# A nanobody against a bacterial anti-sigma factor antagonist

The starting design is a nanobody that rests its CDR loops and part of its framework against a bacterial anti-sigma factor antagonist. All structures and outcomes here come from computation and have not been tested experimentally.

Target sequence: MTVDIAARGPATVAALSGEVDLECSPAVRRALLDALRDGRPVIVDLSLVSYIDSSGIASLVEAYQAARKQGTALMLAAVSPAALRVMQLARLDRVFNIRPTVDDALAVLAQ

Starting nanobody: EVQLVESGGGVVQPGGSLRLSCVASRIFSYIRLAAWYRQTPGNQRDWLATINNAGNADYADSVKGRFTVSRDNAKNTVYLQMNSLRPEDTALYYCRDMIRLYWGQGTLVTVSS

The predicted pose of the binder on its target:
């Protein structure tokens, strides 16, 4: 599992790759909280995530809560059907601002 | 309520330069993260540049090398220096506070011979 942080337009894109599970969740949490530090909107790109479990989703929830507390936008992009089902079972699919692609999320920031 | 005020727009010949300014209208509002956008009629706003409170900047490929964003923290002002202007740069230019997601009212730039 890797996290790639890069500026894209007005936002920071945090691209997660591989399996996001209990072992990797602390690293994901730290990376996302660091990405929020300067207040720049964050787009979490899940397009290369092969697996995510409840611990991985909890890390996304924590980042979302931190973003809300400081007034920073956080969006998820390219959530797979399998990952979306996990979120739906936890009733978190309506909590996140989910867009089909990173480009769609960037378009939200222009509105 | 915080307002952002853009200024410095006008009419300029191709190859010319303009400097846009963006300031918060309230003395106690600090712009921590600012972006410049532009919009032509009937189109979505296009992102141009972003600058944080430390002065680190990022640019869209379409303006990189021609436009420079900067800031004066003492004046709570963000600038967009536009050089080598082209007719396709004609647009309404907006400043945005990227923390609070406020838009300014826009300043018109027309590049015409």
């Amino acid at each position: 599992m890797t996290v790639d942080i890069a500026a894209r337009g007005p936002a920071t894109v945090a691209a997660l790759s591989g399996e996001v599970d209990l072992e990797c969740s602390p690293a994901v949490r730290r990376a996302l909280l660091d990405a929020l530090r300067d207040g720049r909107p964050v787009i979490v790109d899940l397009s290369l995530v092969s697996y995510i479990d409840s611990s991985g989703i909890a890390s996304l929830v924590e980042a979302y809560q931190a973003a809300r507390k400081q007034g920073t936008a956080l969006m998820l992009a390219a959530v797979s059907p399998a990952a979306l089902r996990v979120m739906q079972l936890a009733r978190l699919d309506r909590v996140f601002n989910i867009r089909p692609t990173v480009d769609d999320a960037l378009a939200v920031l222009a509105q | 309520e915080v307002q952002l005020v853009e200024s410095g727009g006008g009419v300029v010949q191709p190859g010319g330069s303009l400097r846009l300014s963006c300031v918060a209208s309230r003395i106690f509002s600090y712009i921590r993260l600012a972006a410049w956008y532009r919009q032509t009629p009937g189109n979505q706003r296009d992102w141009l540049a972003t600058i944080n409170n430390a002065g680190n900047a990022d640019y869209a490929d379409s303006v990189k090398g021609r436009f420079t964003v900067s800031r004066d923290n003492a004046k709570n002002t963000v600038y967009l220096q536009m050089n080598s202007l082209r007719p396709e740069d004609t647009a309404l230019y907006y400043c945005r506070d990227m923390i609070r997601l406020y838009w300014g009212q826009g300043t018109l730039v027309t590049v015409s011979s």

Residues are numbered sequentially along each chain, not by an antibody scheme. Binder Leu33 (CDR1) packs on target Arg40, which forms a salt bridge with binder Asp58 (CDR2). In CDR3, Arg96 hydrogen-bonds to the backbone of target Leu109 and Gln111, Met98 lies against target Pro10, and Ile99 against target Gly39. Framework Trp47 covers target Gly9 and Pro10, while framework Tyr37 and Trp103 meet the target's C-terminal end.

Every replacement is in the binder, and each variant is compared with the parent sequence, the best design up to that point.

## The target's Arg40 loop and C-terminus

What do p.Leu33Pro, p.Thr50Phe and p.Ile99Pro do, one in each CDR?

Prediction: Binding is essentially unchanged, so the parent sequence stays. Pro33 gives up packing on target Arg40, while Phe50 now packs on target Asp38 and Arg40, and Pro99 only grazes the surface. Binder Asn52 gains a hydrogen bond to target Asp38, but binder Tyr37 leaves target Ala110. Gains and losses may cancel.

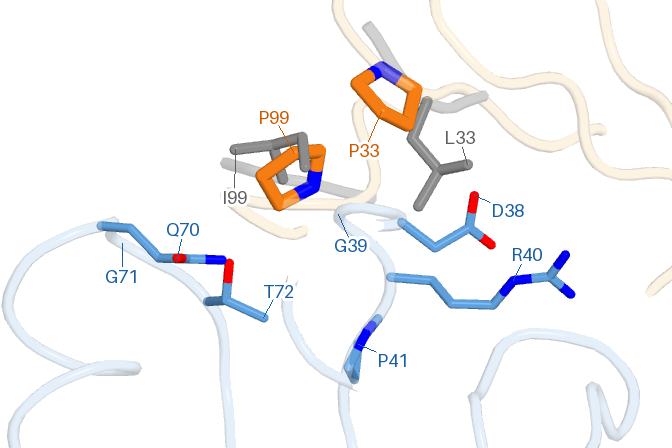
p.Leu33Pro and p.Ile99Pro near target Gly39 and Arg40, with old side chains gray, new ones orange and target residues blue. Each close-up shows one of several predicted models, with close polar atoms joined by dashes; the description keeps to bonds found in a majority of the models.

How does the design fare with p.Arg32Asn, p.Asn52Leu and p.Arg96Leu?

Prediction: It is a far poorer predicted binder, with no reliable placement on the target. Binder Arg32 and Asn52 have no steady contacts to lose. Suspicion falls on position 96, where leucine's side chain cannot donate arginine's hydrogen bonds.

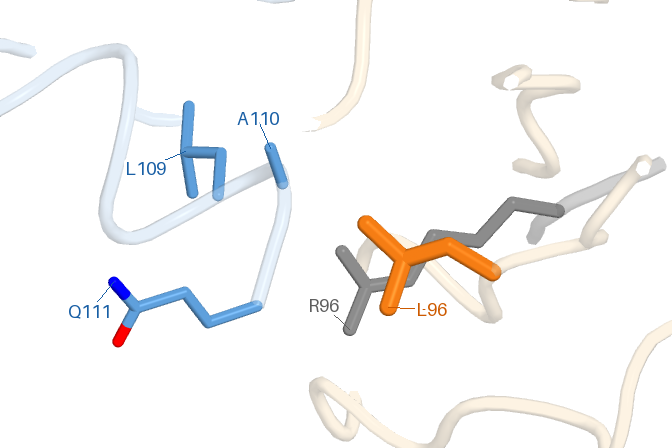
p.Arg96Leu beside target Leu109, Ala110 and Gln111.

What about p.Asn52Tyr with p.Arg96Pro?

Prediction: The modelled interaction gets much weaker, and the binder's position becomes uncertain. Proline cannot bond to the target backbone as Arg96 does and may distort the base of CDR3. The bulk of Tyr52 could also contribute.

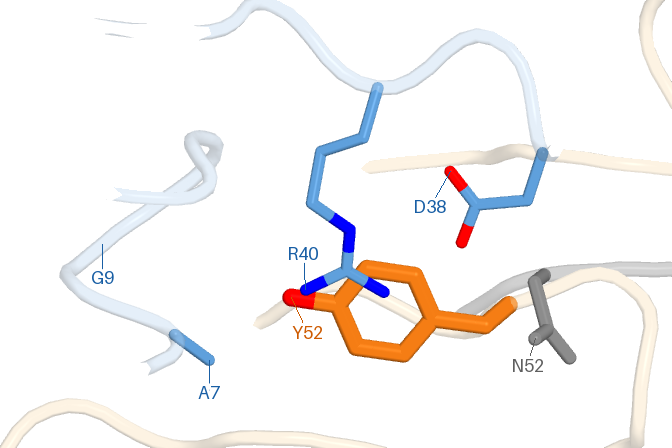
p.Asn52Tyr near target Asp38 and Arg40, overlaid on the parent pose.

What follows from the polar replacements p.Leu33Asn, p.Asp58Gln and p.Ile99Asp?

Prediction: Binding is greatly reduced, and no dependable complex emerges. Two greasy side chains that pack on target Gly39 and Arg40 turn polar, and the salt bridge loses its acid. Any of these could be responsible.

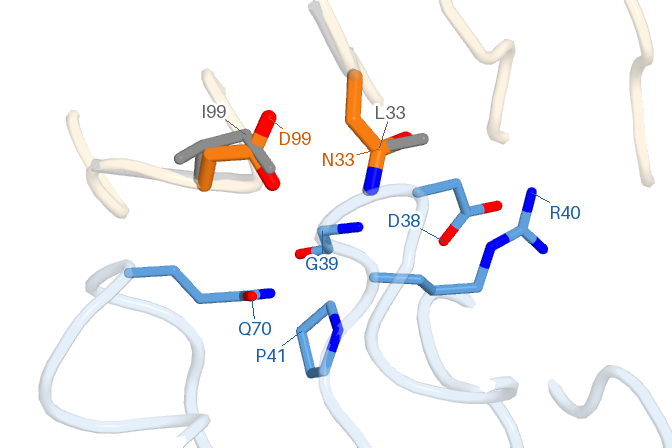
p.Leu33Asn and p.Ile99Asp near target Gly39 and Arg40, overlaid on the parent pose.

How do two tyrosines, p.Leu33Tyr and p.Asp58Tyr, compare?

Prediction: This variant is expected to be a weaker binder, and its pose is unsettled. Both original residues touch target Arg40. Aromatic rings can stack on arginine, but these may be too bulky for the space.

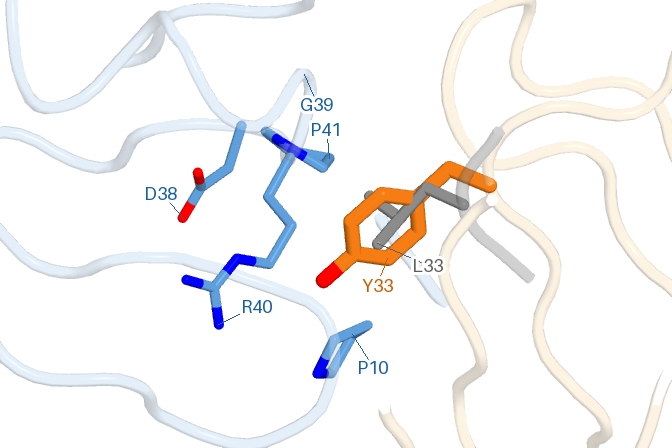
p.Leu33Tyr beside target Gly39, Arg40 and Pro41.

What happens in CDR3 with p.Met98Glu and p.Ile99Leu?

Prediction: The pair is predicted to impair binding severely, leaving no trustworthy pose. Glutamate puts a charge where methionine meets the nonpolar ring of target Pro10. That seems likelier to matter than the altered branching beside target Gly39, though neither is tested alone.

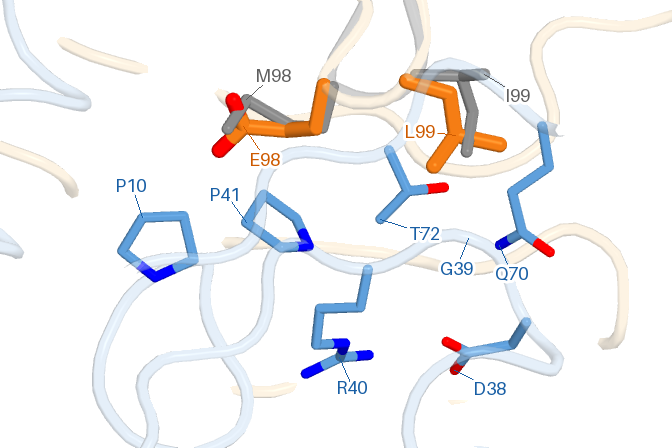
p.Met98Glu and p.Ile99Leu near target Pro10 and Gly39, overlaid on the parent pose.

## CDR2 and the target's surface around Gly39 and Gly71

What do p.Asn52Ser, p.Ala54Glu and p.Asp58Asn bring to CDR2?

Prediction: The modelled interaction gets stronger, and this variant becomes the parent sequence. The pose shifts. Small Ser52 now packs on target Gly39, and Glu54 brushes target Gln70. Asn58 trades the salt bridge for hydrogen bonds to target Arg40 and the backbone of target Asp38, and also packs on Arg40. Unlike aspartate, an amide can both donate and accept, which may suit this spot.

Binder Arg32 reaches target Lys69 and Gly71, binder Leu33 moves from target Arg40 to Pro41, and binder Met98 leaves target Pro10. Credit belongs to the three replacements jointly.

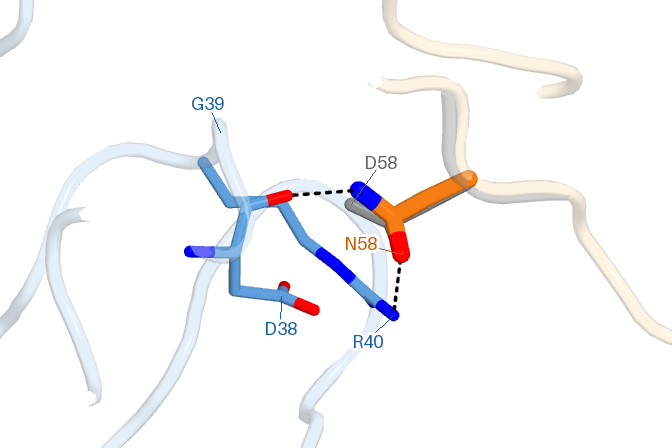
p.Asp58Asn beside target Asp38, Gly39 and Arg40, with the old binder overlaid on the new pose.

What is the effect of p.Thr50Ser with p.Arg96Ile?

Prediction: A much weaker binder is expected, with no clear docking position. Binder Thr50 makes only glancing contact, whereas Arg96 still bonds to the backbone of target Leu109 and Gln111. Isoleucine's side chain cannot do that.

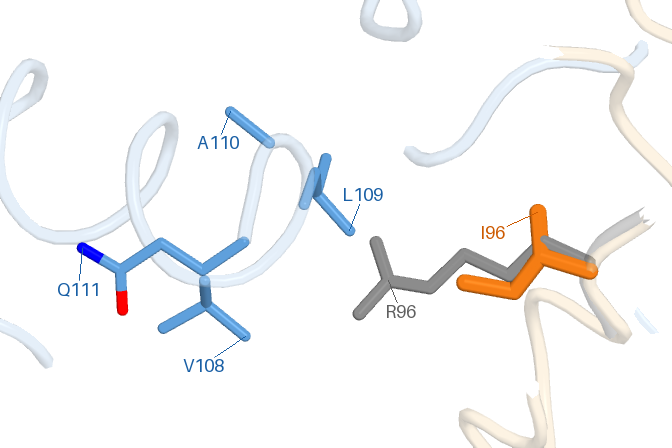
p.Arg96Ile near target Val108 through Gln111, overlaid on the parent pose.

And p.Arg32Lys in CDR1, together with p.Met98Tyr in CDR3?

Prediction: This is a better predicted binder, and both replacements are carried forward. Lys32 keeps the packing on target Gly71 but loses the hydrogen bond to the backbone of target Lys69, and binder Ile99 leaves Gly71. Tyr98 keeps methionine's contact with target Leu109 and adds target Pro41. A broad ring spanning these nonpolar residues plausibly outweighs the losses.

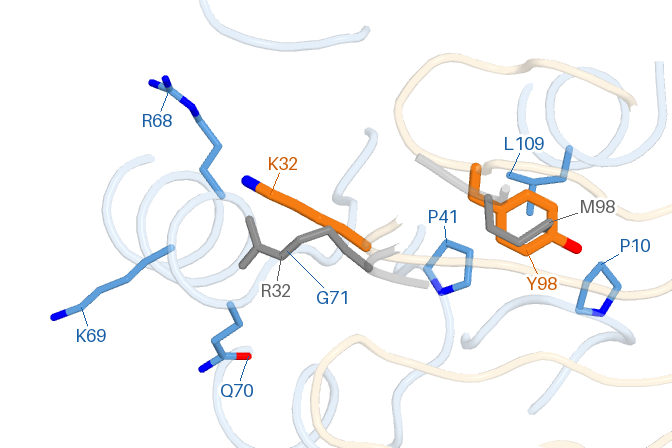
p.Met98Tyr and p.Arg32Lys with target Pro41, Lys69, Gly71 and Leu109.

Where do p.Ser52Arg, p.Glu54Asp and p.Asn58Gly lead?

Prediction: Binding drops sharply, and the pose is undetermined. Glycine removes the amide that engages target Asp38 and Arg40, while arginine may crowd target Gly39. Shortening binder Glu54, which only skims target Gln70, looks less important.

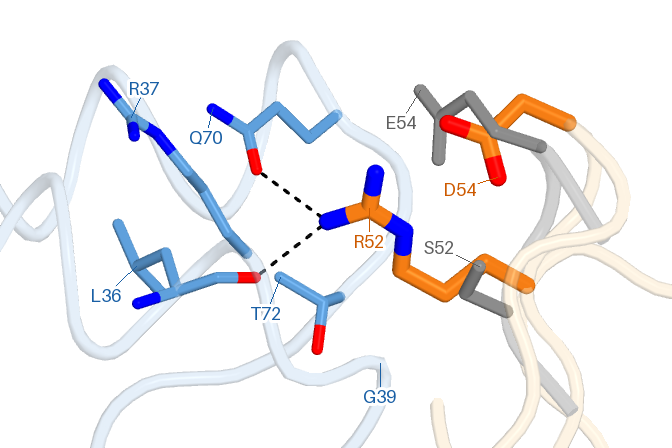
p.Ser52Arg and p.Glu54Asp near target Arg37, Gly39 and Gln70.

What comes of p.Phe28Asp in CDR1 with p.Asn53Gly and p.Gly55Ser in CDR2?

Prediction: Binding is improved, and all three enter the parent sequence. Asn53 only grazes target Gln70, whereas Gly53 forms a backbone-to-backbone hydrogen bond with target Gly71. Losing the side chain may let the loop approach more closely. Binder Glu54 now packs on target Gln70 and binder Leu33 on target Ala73, although binder Asn56 loses a bond to target Arg37 and binder Ile99 eases off target Thr72. Positions 28 and 55 make no steady contact before or after, so their share is unknown.

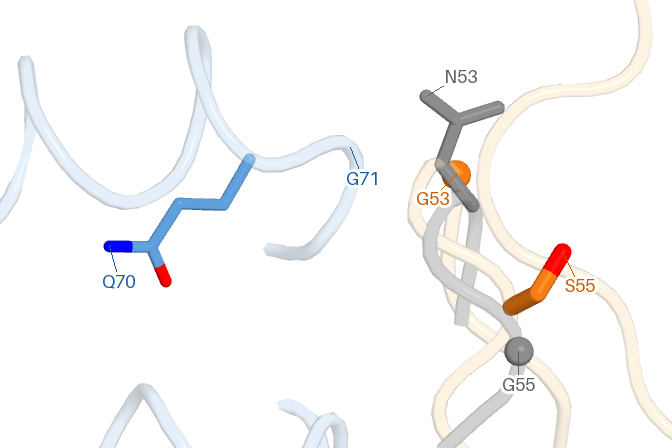
p.Asn53Gly and p.Gly55Ser with target Gln70 and Gly71.

## CDR3 and the patch around target Pro41

How does the interface respond to p.Leu33Phe and p.Arg96His?

Prediction: The modelled interaction gets weaker. Phe33 extends leucine's packing on target Pro41, Thr72 and Ala73 to Gly39, Arg40 and Gly71, and binder Gly53 gains a backbone bond to target Gln70. However, Arg96 in the parent sequence bonds to the backbone of target Val108, Leu109 and Gln111, and the shorter histidine reaches only Leu109. Binder Tyr37 and Tyr98 also lose packing on target Ala110 and Pro10, respectively. The wider contact apparently does not compensate.

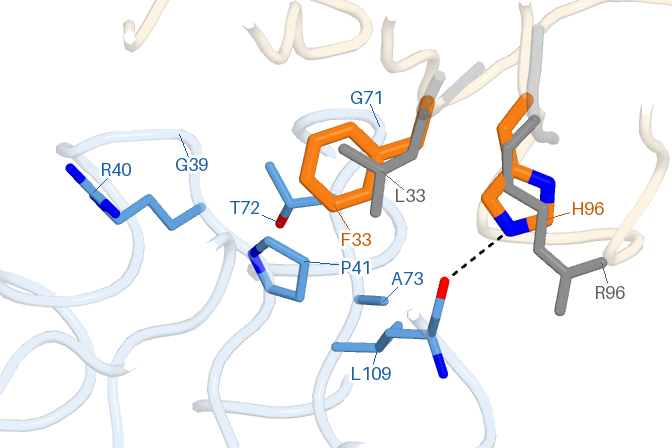
p.Leu33Phe and p.Arg96His with target Pro41, Thr72, Ala73 and Leu109.

What if p.Asn58Leu accompanies p.Arg96Pro?

Prediction: The result is a far poorer predicted binder, without a credible pose. Neither new side chain can hydrogen-bond, which probably releases both the target's Arg40 loop and its C-terminus.

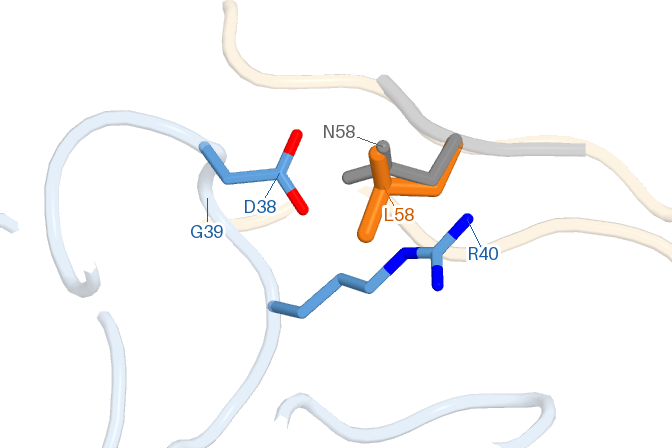
p.Asn58Leu beside target Asp38 and Arg40, overlaid on the parent pose.

What do p.Leu33Phe, p.Ile99Val and p.Leu101Tyr do together?

Prediction: Binding is greatly reduced, and the binder finds no consistent position. Rings replace the leucines that pack near target Pro41 and on target Val108, while the lightly touching Ile99 shrinks. Phe33 allows a pose in the earlier variant, so the CDR3 replacements may contribute, but the contacts do not settle it.

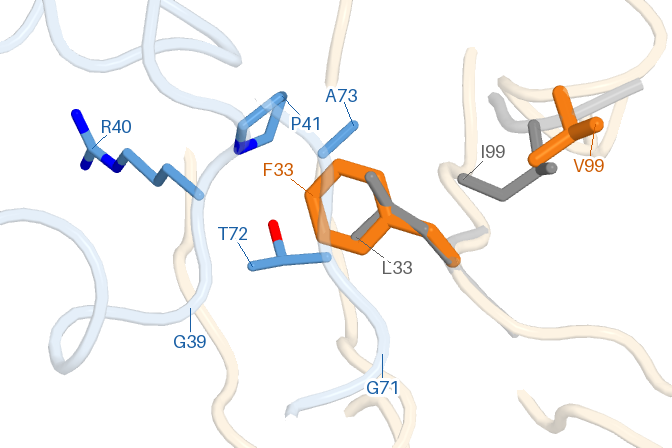
p.Leu33Phe and p.Ile99Val near target Pro41, Thr72 and Ala73, overlaid on the parent pose.

How about p.Ser52Gln, p.Glu54Thr and p.Tyr98Val?

Prediction: These are predicted to impair binding badly, with the pose left in doubt. Valine is probably too short to span target Pro10, Pro41 and Leu109 as Tyr98 now does. Glutamine adds bulk at target Gly39, and threonine could disturb Glu54's packing and backbone bond with target Gln70.

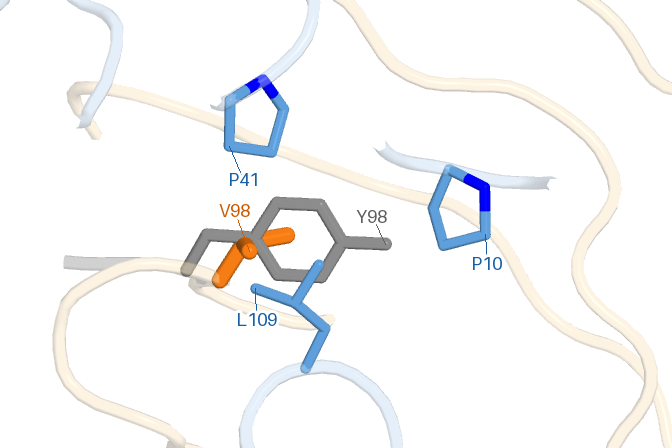
p.Tyr98Val among target Pro10, Pro41 and Leu109, overlaid on the parent pose.

What changes with p.Ser52Tyr, p.Ile99Leu and p.Leu101Ile?

Prediction: The modelled interaction becomes much weaker, and no convincing complex forms. The CDR3 replacements stay nonpolar, though new branching could alter the fit on target Val108. A tyrosine ring where serine sits against target Gly39 is the more obvious suspect.

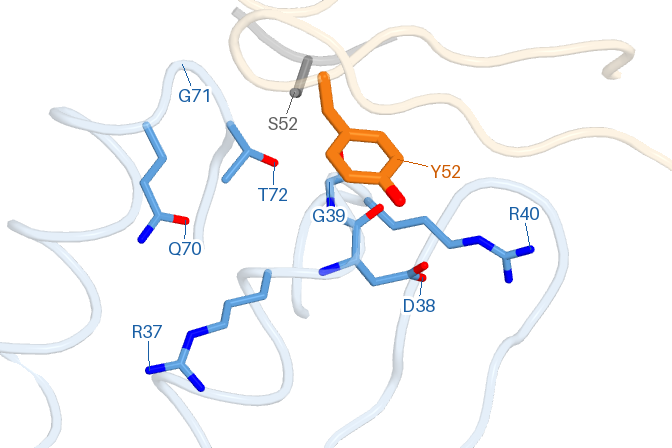
p.Ser52Tyr near target Asp38, Gly39 and Arg40, overlaid on the parent pose.

## The flanks of CDR2

What do p.Thr50Ser and p.Tyr59Trp do at either end of CDR2?

Prediction: This variant is expected to be a much weaker binder. Ser50, like threonine, only skims the target, and Trp59 brushes target Arg40 where tyrosine has no steady contact. Binder Tyr37, Ser52 and Tyr98 lose packing on target Ala110, Gly39 and Pro10, respectively, while binder Trp47, Gly53 and Asn56 gain contacts with target Arg40, Gln70 and Arg37. This reshuffling does not readily explain so large a drop.

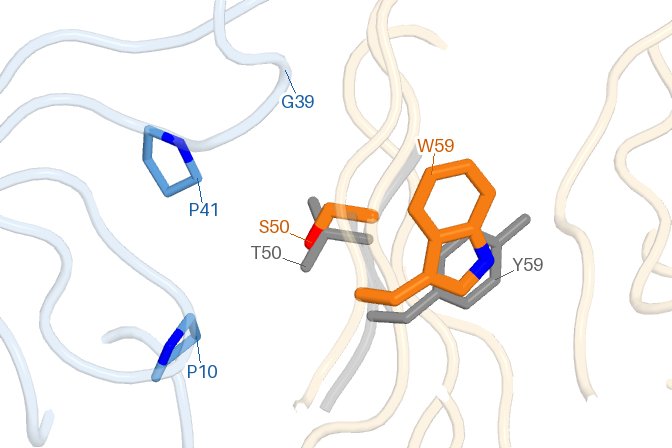
p.Thr50Ser and p.Tyr59Trp with target Pro10, Gly39 and Pro41.

What is the outcome of p.Ser52Asn, p.Asn56Trp and p.Asn58Leu?

Prediction: Binding falls steeply, and the placement is unreliable. Leucine again removes Asn58's hydrogen bonds. Positions 52 and 56 both grow beside the target's Arg37–Gly39 stretch, possibly pushing CDR2 away.

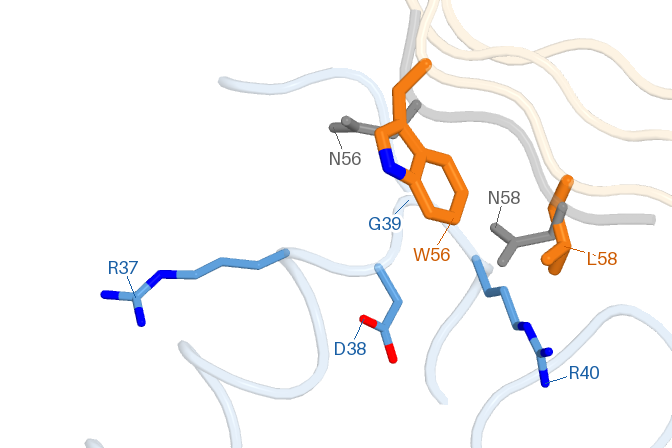
p.Asn56Trp and p.Asn58Leu along target Arg37 through Arg40.

What about p.Lys32Tyr, p.Asn58Glu and p.Tyr59Trp?

Prediction: This is a far poorer predicted binder, lacking a well-defined pose. Glutamate might pair with target Arg40, but it cannot donate a hydrogen bond to the backbone of target Asp38. The rings replace residues with little or no contact, though Trp59 also appears in an earlier, much weaker variant.

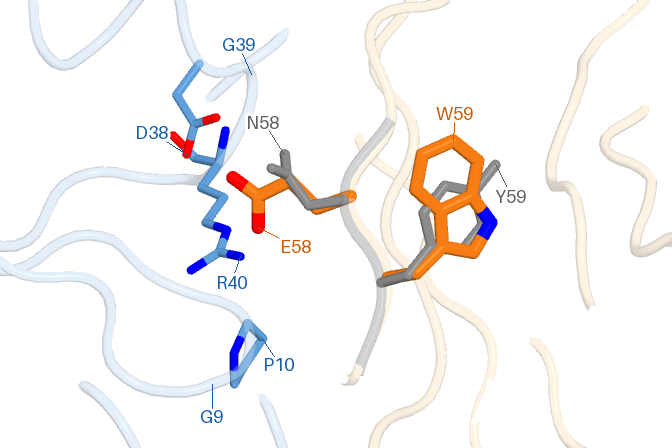
p.Asn58Glu and p.Tyr59Trp near target Asp38 and Arg40, overlaid on the parent pose.

## The whole interface

The best design carries p.Phe28Asp, p.Arg32Lys, p.Asn52Ser, p.Asn53Gly, p.Ala54Glu, p.Gly55Ser, p.Asp58Asn and p.Met98Tyr. It is a far better predicted binder than the start, although confidence in its modelled interface is only moderate.

Final nanobody: EVQLVESGGGVVQPGGSLRLSCVASRIDSYIKLAAWYRQTPGNQRDWLATISGESNANYADSVKGRFTVSRDNAKNTVYLQMNSLRPEDTALYYCRDYIRLYWGQGTLVTVSS

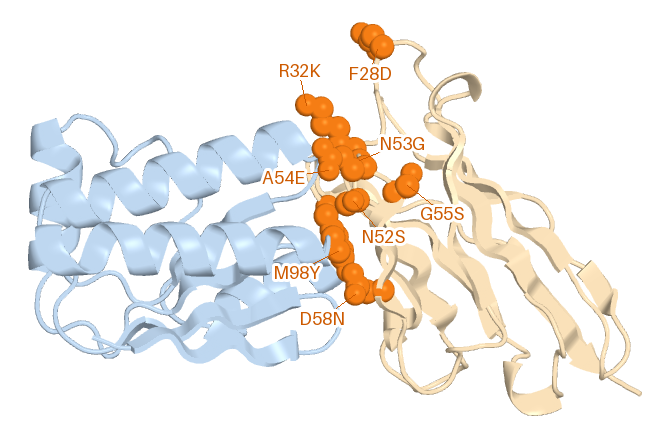
The final complex, with the target pale blue, the binder pale orange and side chains that differ from the start as orange spheres.

What does this target want from a binder? Since no replacement is tested alone, each preference is an inference.

The predictions favor hydrogen bonds to the target's backbone at three places. Binder Arg96 offers a long donor side chain to the C-terminus, binder Asn58 offers a short amide to target Asp38 and Arg40, and the backbone of binder Gly53 and Glu54 pairs with target Gly71 and Gln70.

They also favor a small binder residue at 52 against target Gly39, an aromatic ring at 98 across target Pro10, Pro41 and Leu109, and leucine at 33 on target Pro41, Thr72 and Ala73. Binder Leu101, Tyr37 and Trp103 pack around the target's C-terminus, and binder Trp47 covers target Gly9 and Pro10.

The predictions argue against replacing Arg96 or Asn58, enlarging Ser52, putting a small or acidic residue at 98, or placing tryptophan at 59. Adding bulk simply to touch more of the target is not favored, especially when hydrogen bonds are lost along with it.